The target is N-(5'-phosphoribosyl)anthranilate isomerase from Rhodobacterales.

Target sequence: MLVKSPNHAREWIDQVFAAKSVARGGIVRRSVAWVEHEIGRGRFIQEVEARGFHLLECGGQFIVICNRRPIRNLV

Starting nanobody, numbered sequentially along the chain: QVQLQESGGGLVQAGGSLRVSCAASGRTSSIYIVAWFRQAPGKEREFLAAMTRRDFTEYGDSVRGRFTISRDYAKNSVDLQLDGLRPEDTAVYYCAATDLPVEMDDPENYDYWGQGTQVTVSS

This is the structural model for those sequences.
Amino acid sequence: MLVKSPNHAREWIDQVFAAKSVARGGIVRRSVAWVEHEIGRGRFIQEVEARGFHLLECGGQFIVICNRRPIRNLV
Amino acid sequence: QVQLQESGGGLVQAGGSLRVSCAASGRTSSIYIVAWFRQAPGKEREFLAAMTRRDFTEYGDSVRGRFTISRDYAKNSVDLQLDGLRPEDTAVYYCAATDLPVEMDDPENYDYWGQGTQVTVSS
């Protein structure tokens, strides 16, 4: 069973947001199951919010839009 | 600095099974995700399965329930057990690896690739 420590969660999430697409304000996608396995849903939501990014959940995937520009839902 | 070698491919009858293995050498302590992809002629690489260093696993929709990824500690390999094989599973099977926790199903996220092993399923 996975044992999570504060250092693990911080390190894991920092590596997620170190991806090149994040630096360009792009989109990253992560399996909800994987996020829950590594750090938990709540911590992930908190980390996305802290960065001012946008978060969607669809089809078992978290979708993070890694910029602070306004979202306009067209449908 | 990381070399991946697939083995275990071959010819098998429909309904049969094979186990393909991915052995890594070089600076392997940094590897975080090992994944299996396949590519049939004229098609794009298809994600099959991945395993993280912390033993989380994820499967592609087309193979869920038939293929099983596992770590073989005796061989220091990441294996894919292929069960219930069909002619449409015929492809070159590739092992890939990355040292970051990135999207598992995107082949562009993987820095290291093996040469591939051919799996051929006859009817």

All the structures and effects we discuss come from prediction, and real binding may differ.

Our first design carries T52R and E103N, and compared with the starting nanobody, our baseline, it shows a loss of predicted affinity. In CDR2, T52 rests against the target's W34. In CDR3, E103 forms a salt bridge with target R30 and hydrogen bonds to the backbone of R29. The variant cannot be placed reliably, so we can only infer that arginine's bulk, the missing negative charge, or both are responsible.

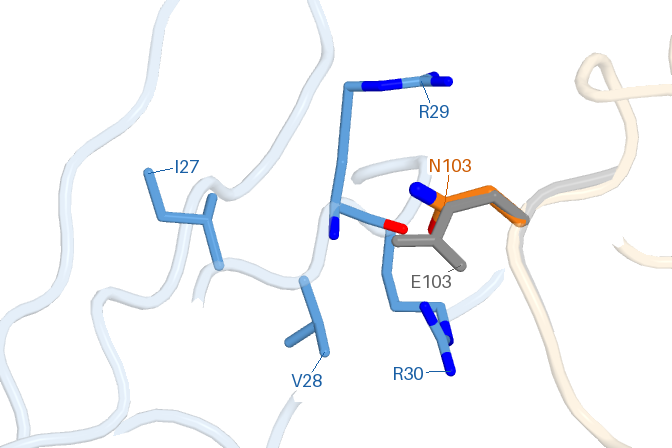
E103N near target I27, V28, R29 and R30, with the variant laid onto the earlier pose, the old side chain gray, the new one orange and target residues blue. Throughout, dashed lines are the polar contacts of just the one model drawn; the text follows the consensus of the predictions, so the two can differ.

With T52V and V102Q in place, predicted binding is about the same as for the baseline. Valine is close to threonine in size and keeps the contact with target W34, so the hydroxyl seems dispensable. CDR3 position 102 only grazes the target with either side chain. Nearby contacts are reshuffled without net benefit, and we keep the baseline.

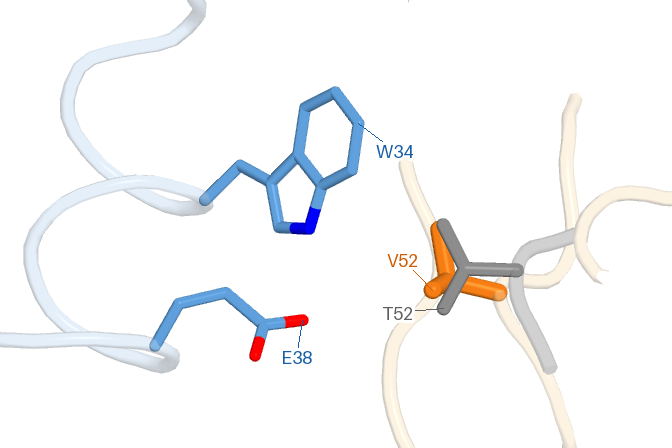
T52V with target W34 and E38.

The computed outcome for F56I with P101F is a loss. The binder's F56 lies against A33, W34 and H37 on a target helix, while P101 nestles among target W12, Q15 and W34 and makes a backbone hydrogen bond to R30. No dependable pose emerges for the variant. Isoleucine may cover the helix poorly, or phenylalanine may be too large for the proline's place.

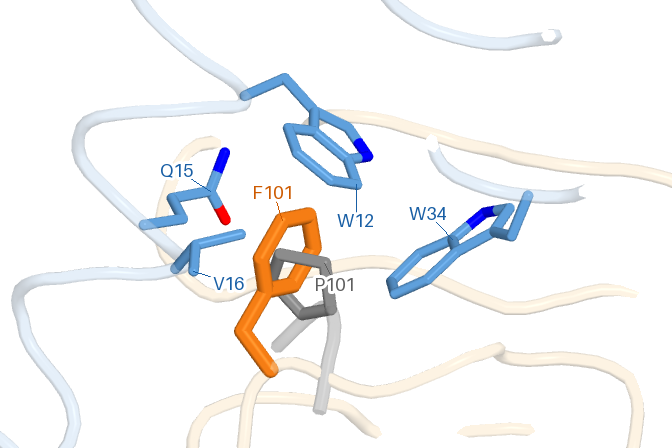
P101F with target W12, Q15, V16 and W34.

The binder carrying M104L shows no change in predicted affinity. Both hydrophobic side chains lean on target W34 from CDR3. The binder's Y32 picks up a contact with target W12, and its E58 a hydrogen bond to target S31, but the baseline stays.

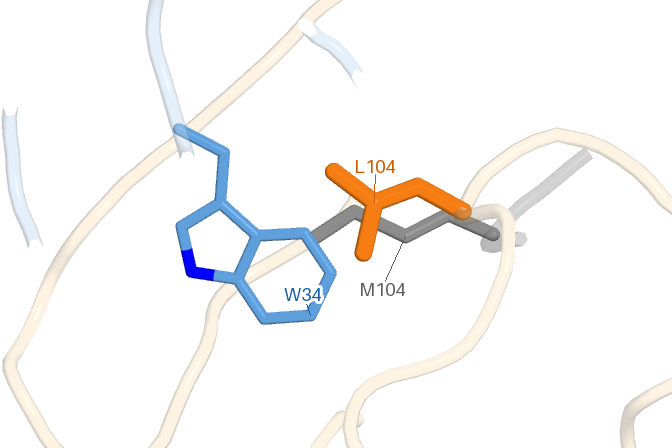
M104L beside target W34.

With Y32F, modelled binding again matches the baseline. This CDR1 tyrosine hydrogen bonds to target W12 and E38, whereas phenylalanine, lacking the hydroxyl, packs against W12, Q15 and W34. The added packing plausibly offsets the lost bonds, and we keep tyrosine.

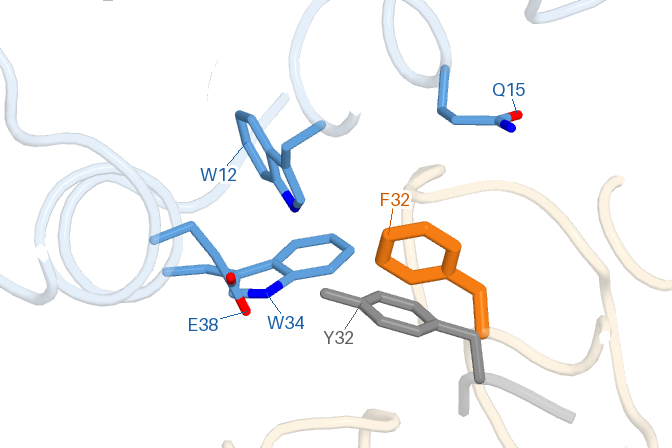
Y32F with target W12, Q15, W34 and E38.

For E58S, the predicted outcome is a loss. This CDR2 glutamate only brushes target S31 and Q61, yet with serine the complex has no trustworthy pose. Such slight contacts do not explain the result.

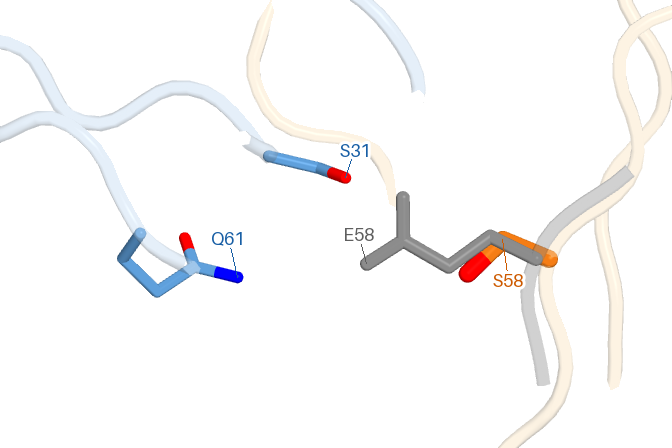
E58S near target S31 and Q61.

The design combining Y32V and E103D shows lower predicted affinity, and its placement is uncertain. Valine has neither the ring nor the hydroxyl that Y32 presents to target W12 and E38. Aspartate keeps the charge of E103 but is one carbon shorter, and may not reach both R30 and the R29 backbone on the target's strand. Either could account for the loss.

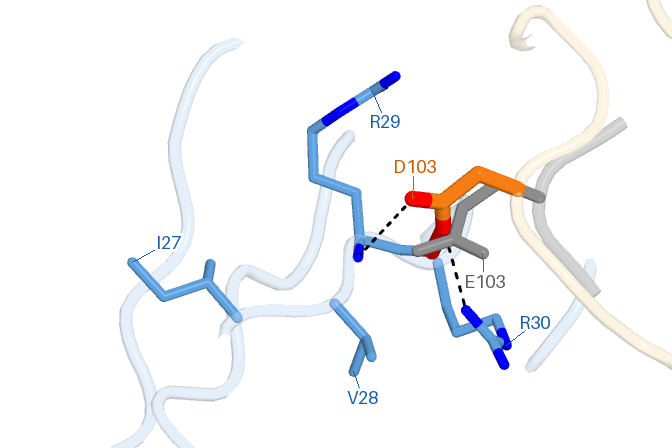
E103D with target I27, V28, R29 and R30.

With V102T and E103L, binding is expected to be weaker than for the baseline, again without a settled pose. Position 102 has already tolerated glutamine, so suspicion falls on the leucine, which cannot form a salt bridge with target R30. The pair does not prove it, though.

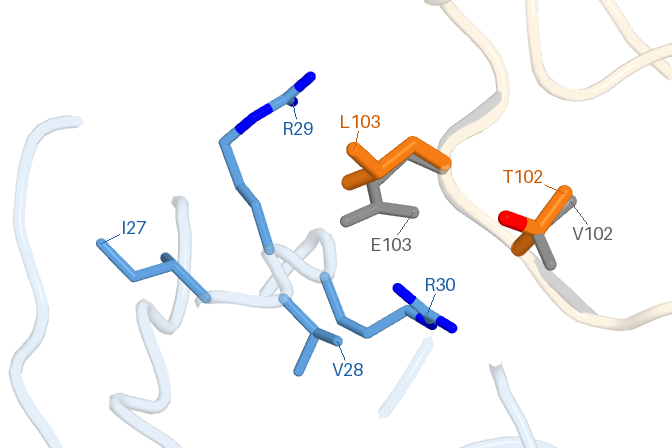
E103L and V102T, laid onto the earlier pose, with target I27, V28, R29 and R30.

Y32K together with E103Q comes out as a predicted loss, with no reliable complex to inspect. Glutamine retains glutamate's length but lacks its charge for target R30, while lysine puts a flexible, charged chain where a ring meets target W12. We cannot separate the two effects.

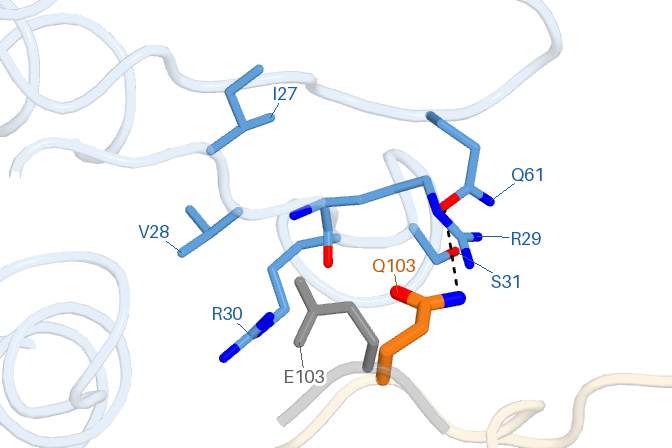
E103Q with target I27, V28, R29, R30, S31 and Q61.

The binder carrying M51Y and R54N, both in CDR2, shows a large gain in predicted affinity. M51 has no consistent contact with the target, but tyrosine reaches its L2. Asparagine at 54 gives up arginine's salt bridge to target E38, its hydrogen bond to H8 and its contact with L2, while still touching H8 and making the backbone hydrogen bond to H37.

Meanwhile, the binder's T28 and I31 settle against target M1, and I31 pairs backbone to backbone with L2. Perhaps the smaller residue makes room for the target's N-terminal segment while tyrosine gives it a surface to lie on. Both substitutions are carried forward as the new baseline.

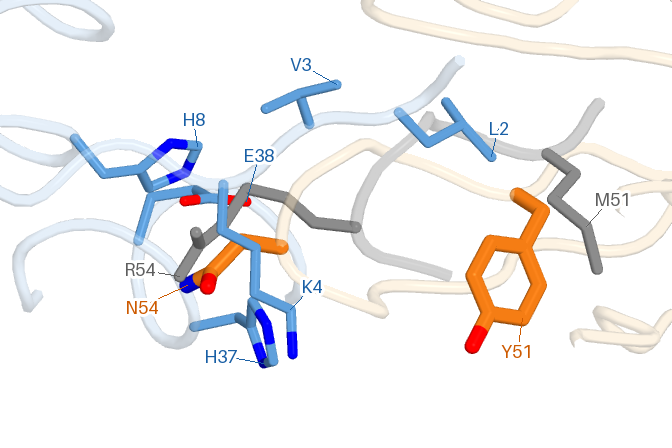
R54N and M51Y with target L2, V3, K4, H8, H37 and E38.

With N54K and E103D, predicted binding is much weaker than for this baseline, and the pose is unresolved. Lysine returns a long, positive side chain to the spot beside target H8 and H37, and aspartate shortens the reach toward target R30. Either change could be costly.

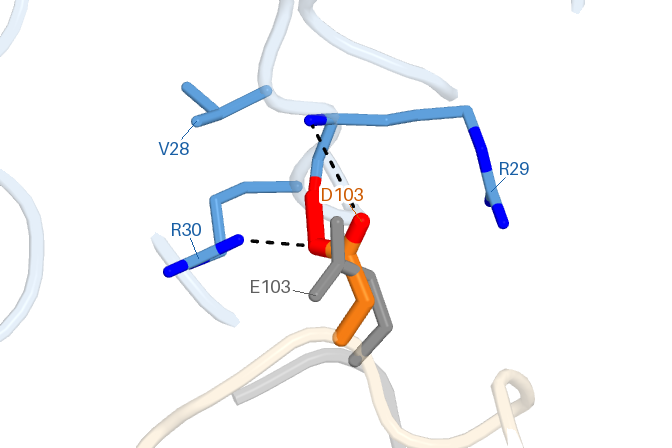
E103D with target V28, R29 and R30.

The computed result for D99S is a wash. Both side chains at this CDR3 position make only glancing contact with target Q15, so the charge seems to matter little. A few binder contacts with target H8 come and go, and the baseline stands.

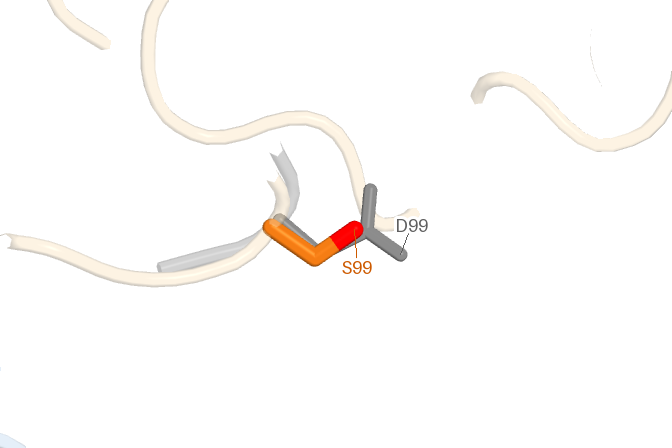
D99S, with no target residue close enough to be drawn.

The design with Y32I and D55N shows a loss of predicted affinity. In this baseline, Y32 packs against target H8 and W12, and D55 in CDR2 forms a salt bridge with target K4. Both replacements merely skim the target. The binder's N54 gains hydrogen bonds, but CDR1 lets go of target M1 and L2, suggesting that the ring, the charge or both help hold that segment.

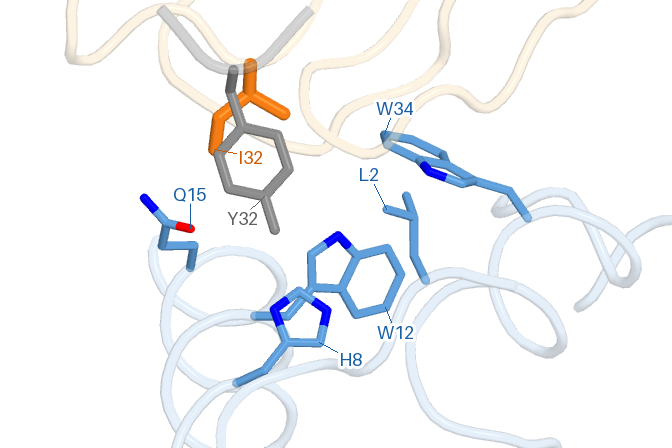
Y32I with target L2, H8, W12, Q15 and W34.

With F56P and E103V, modelled binding is far weaker, and no convincing pose is found. Proline removes the aromatic face covering target A33, W34 and H37 and constrains the CDR2 backbone. Valine offers no charge to target R30. Two separate parts of the interface are altered at once.

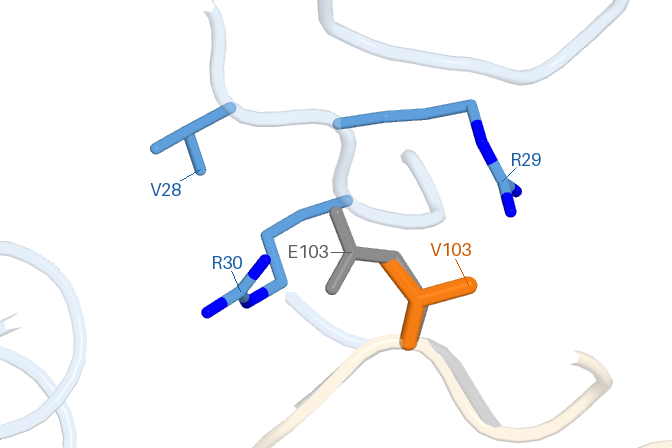
E103V, laid onto the earlier pose, with target V28, R29 and R30.

For Y32F with R53K, the predicted outcome is a large loss. The binder's R53, in CDR2, lies along target L2, V3, K4 and H8 and hydrogen bonds to the V3 backbone. Lysine has the same charge but makes no lasting contact, and CDR1 again releases target M1 and L2. F32 still touches target W12, and Y32F alone was neutral earlier. That points to arginine's broad guanidinium group as the missing piece, although the baseline has changed since that comparison.

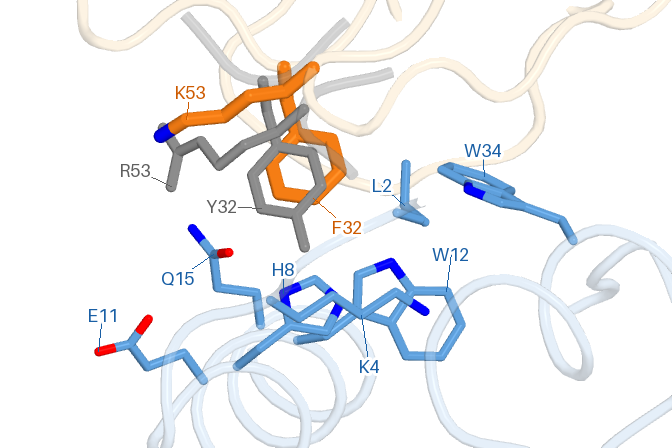
Y32F and R53K with target L2, K4, H8, E11, W12, Q15 and W34.

The binder carrying M104L on the current baseline shows a gain in predicted affinity. Leucine packs against target W34 just as methionine does, and the binder's N54 acquires a hydrogen bond to target E38. The less flexible leucine may seat the interface better here, though the local contacts do not say why. The same substitution was neutral in the starting nanobody, so context matters. It joins the baseline.

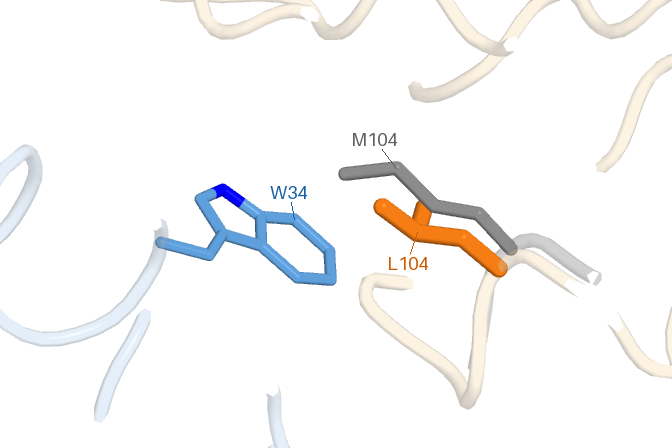
M104L beside target W34.

With I31V and E103M, binding is predicted to be much weaker. Valine preserves the contact with target M1 and the backbone pairing with L2, and M1 even gains binder contacts. Methionine still lies along target R29 but loses both the hydrogen bond to its backbone and the salt bridge with R30. This is our clearest hint so far that position 103 needs its carboxylate.

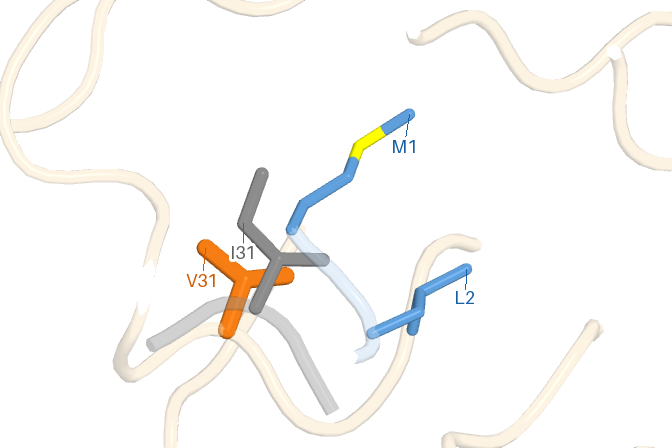
I31V with target M1 and L2.

The computed outcome for I31F with Y32L is a large loss. I31 normally holds target M1 and L2, and Y32 rests on target W12, but neither replacement keeps a stable contact. The binder shifts, and its T28, V34 and Y51 also lose the target's N-terminus. Phenylalanine may crowd that segment, or leucine may be a poor stand-in for a ring.

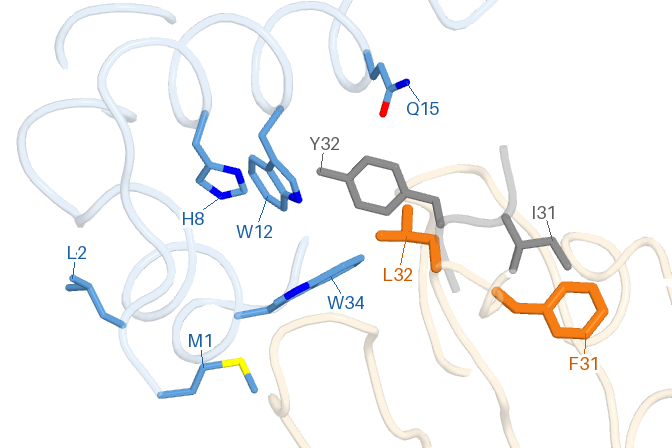
Y32L and I31F with target M1, L2, H8, W12, Q15 and W34.

The design carrying F56Y and L100G shows a gain in predicted affinity. Tyrosine keeps the packing on target A33, W34 and H37 and adds a hydrogen bond to S31, while the binder's R53 gains one to target H8. CDR3 position 100 hardly reaches target Q15 before or after, though glycine may let the loop relax. The hydroxyl is an attractive explanation, but the credit belongs to the pair, and both are kept.

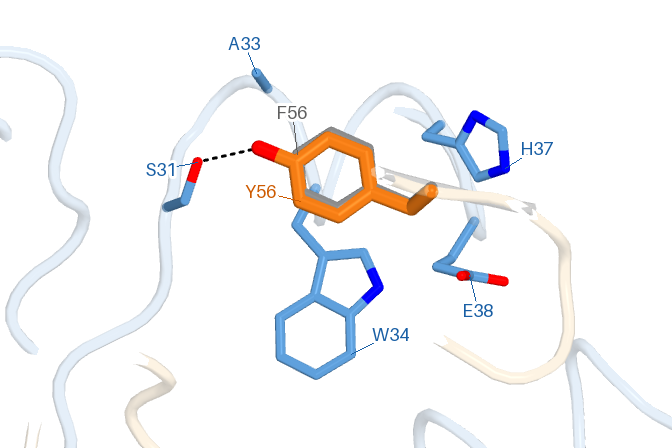
F56Y with target S31, A33, W34, H37 and E38.

That gives us the best design overall, with M51Y, R54N, F56Y, L100G and M104L. It is predicted to bind far better than the starting nanobody, with a confidently modelled interface.

Final sequence: QVQLQESGGGLVQAGGSLRVSCAASGRTSSIYIVAWFRQAPGKEREFLAAYTRNDYTEYGDSVRGRFTISRDYAKNSVDLQLDGLRPEDTAVYYCAATDGPVELDDPENYDYWGQGTQVTVSS

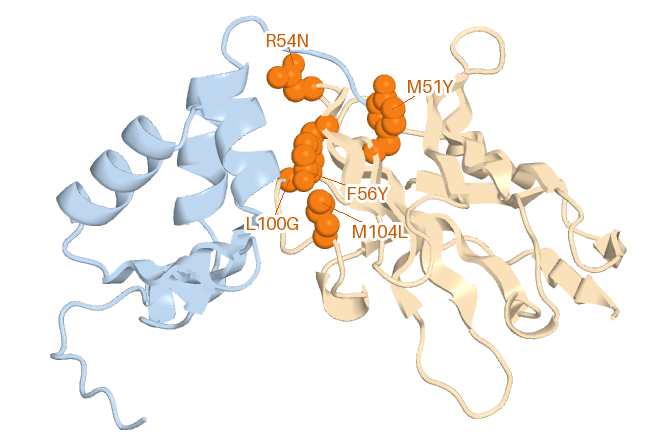
The whole final complex, with the target pale blue, the binder pale orange and side chains that differ from the start as orange spheres.

So what does this target want? The predictions favor a binder that surrounds the target's W34 and its neighbors with closely fitting side chains: a small residue at 52, an aromatic one at 56, proline at 101 and leucine at 104. Tyrosine at 56 can also bond to target S31, as E58 does. Binder position 32 appears to want an aromatic ring against target W12.

They also favor holding the target's N-terminal segment, with I31 and Y51 against M1 and L2, supported by the binder's T28, V34 and framework R71. Binder R53 runs along that segment and reaches target E11, D55 pairs with target K4, and the compact N54 bonds to target H37 and E38. On the target's strand, R30 and R29 call for acidic partners, the binder's E103 and D105.

Above all, the predictions argue against replacing E103: every design that does so fares worse, even with aspartate, though always alongside another substitution. They also discourage serine at 58 and, with the same caution about pairs, non-aromatic residues at 32 or 56, lysine at 53 or 54, asparagine at 55, and bulky residues at 31, 52 or 101. Binder positions 99, 100 and 102, at the edge of the interface, look the most forgiving.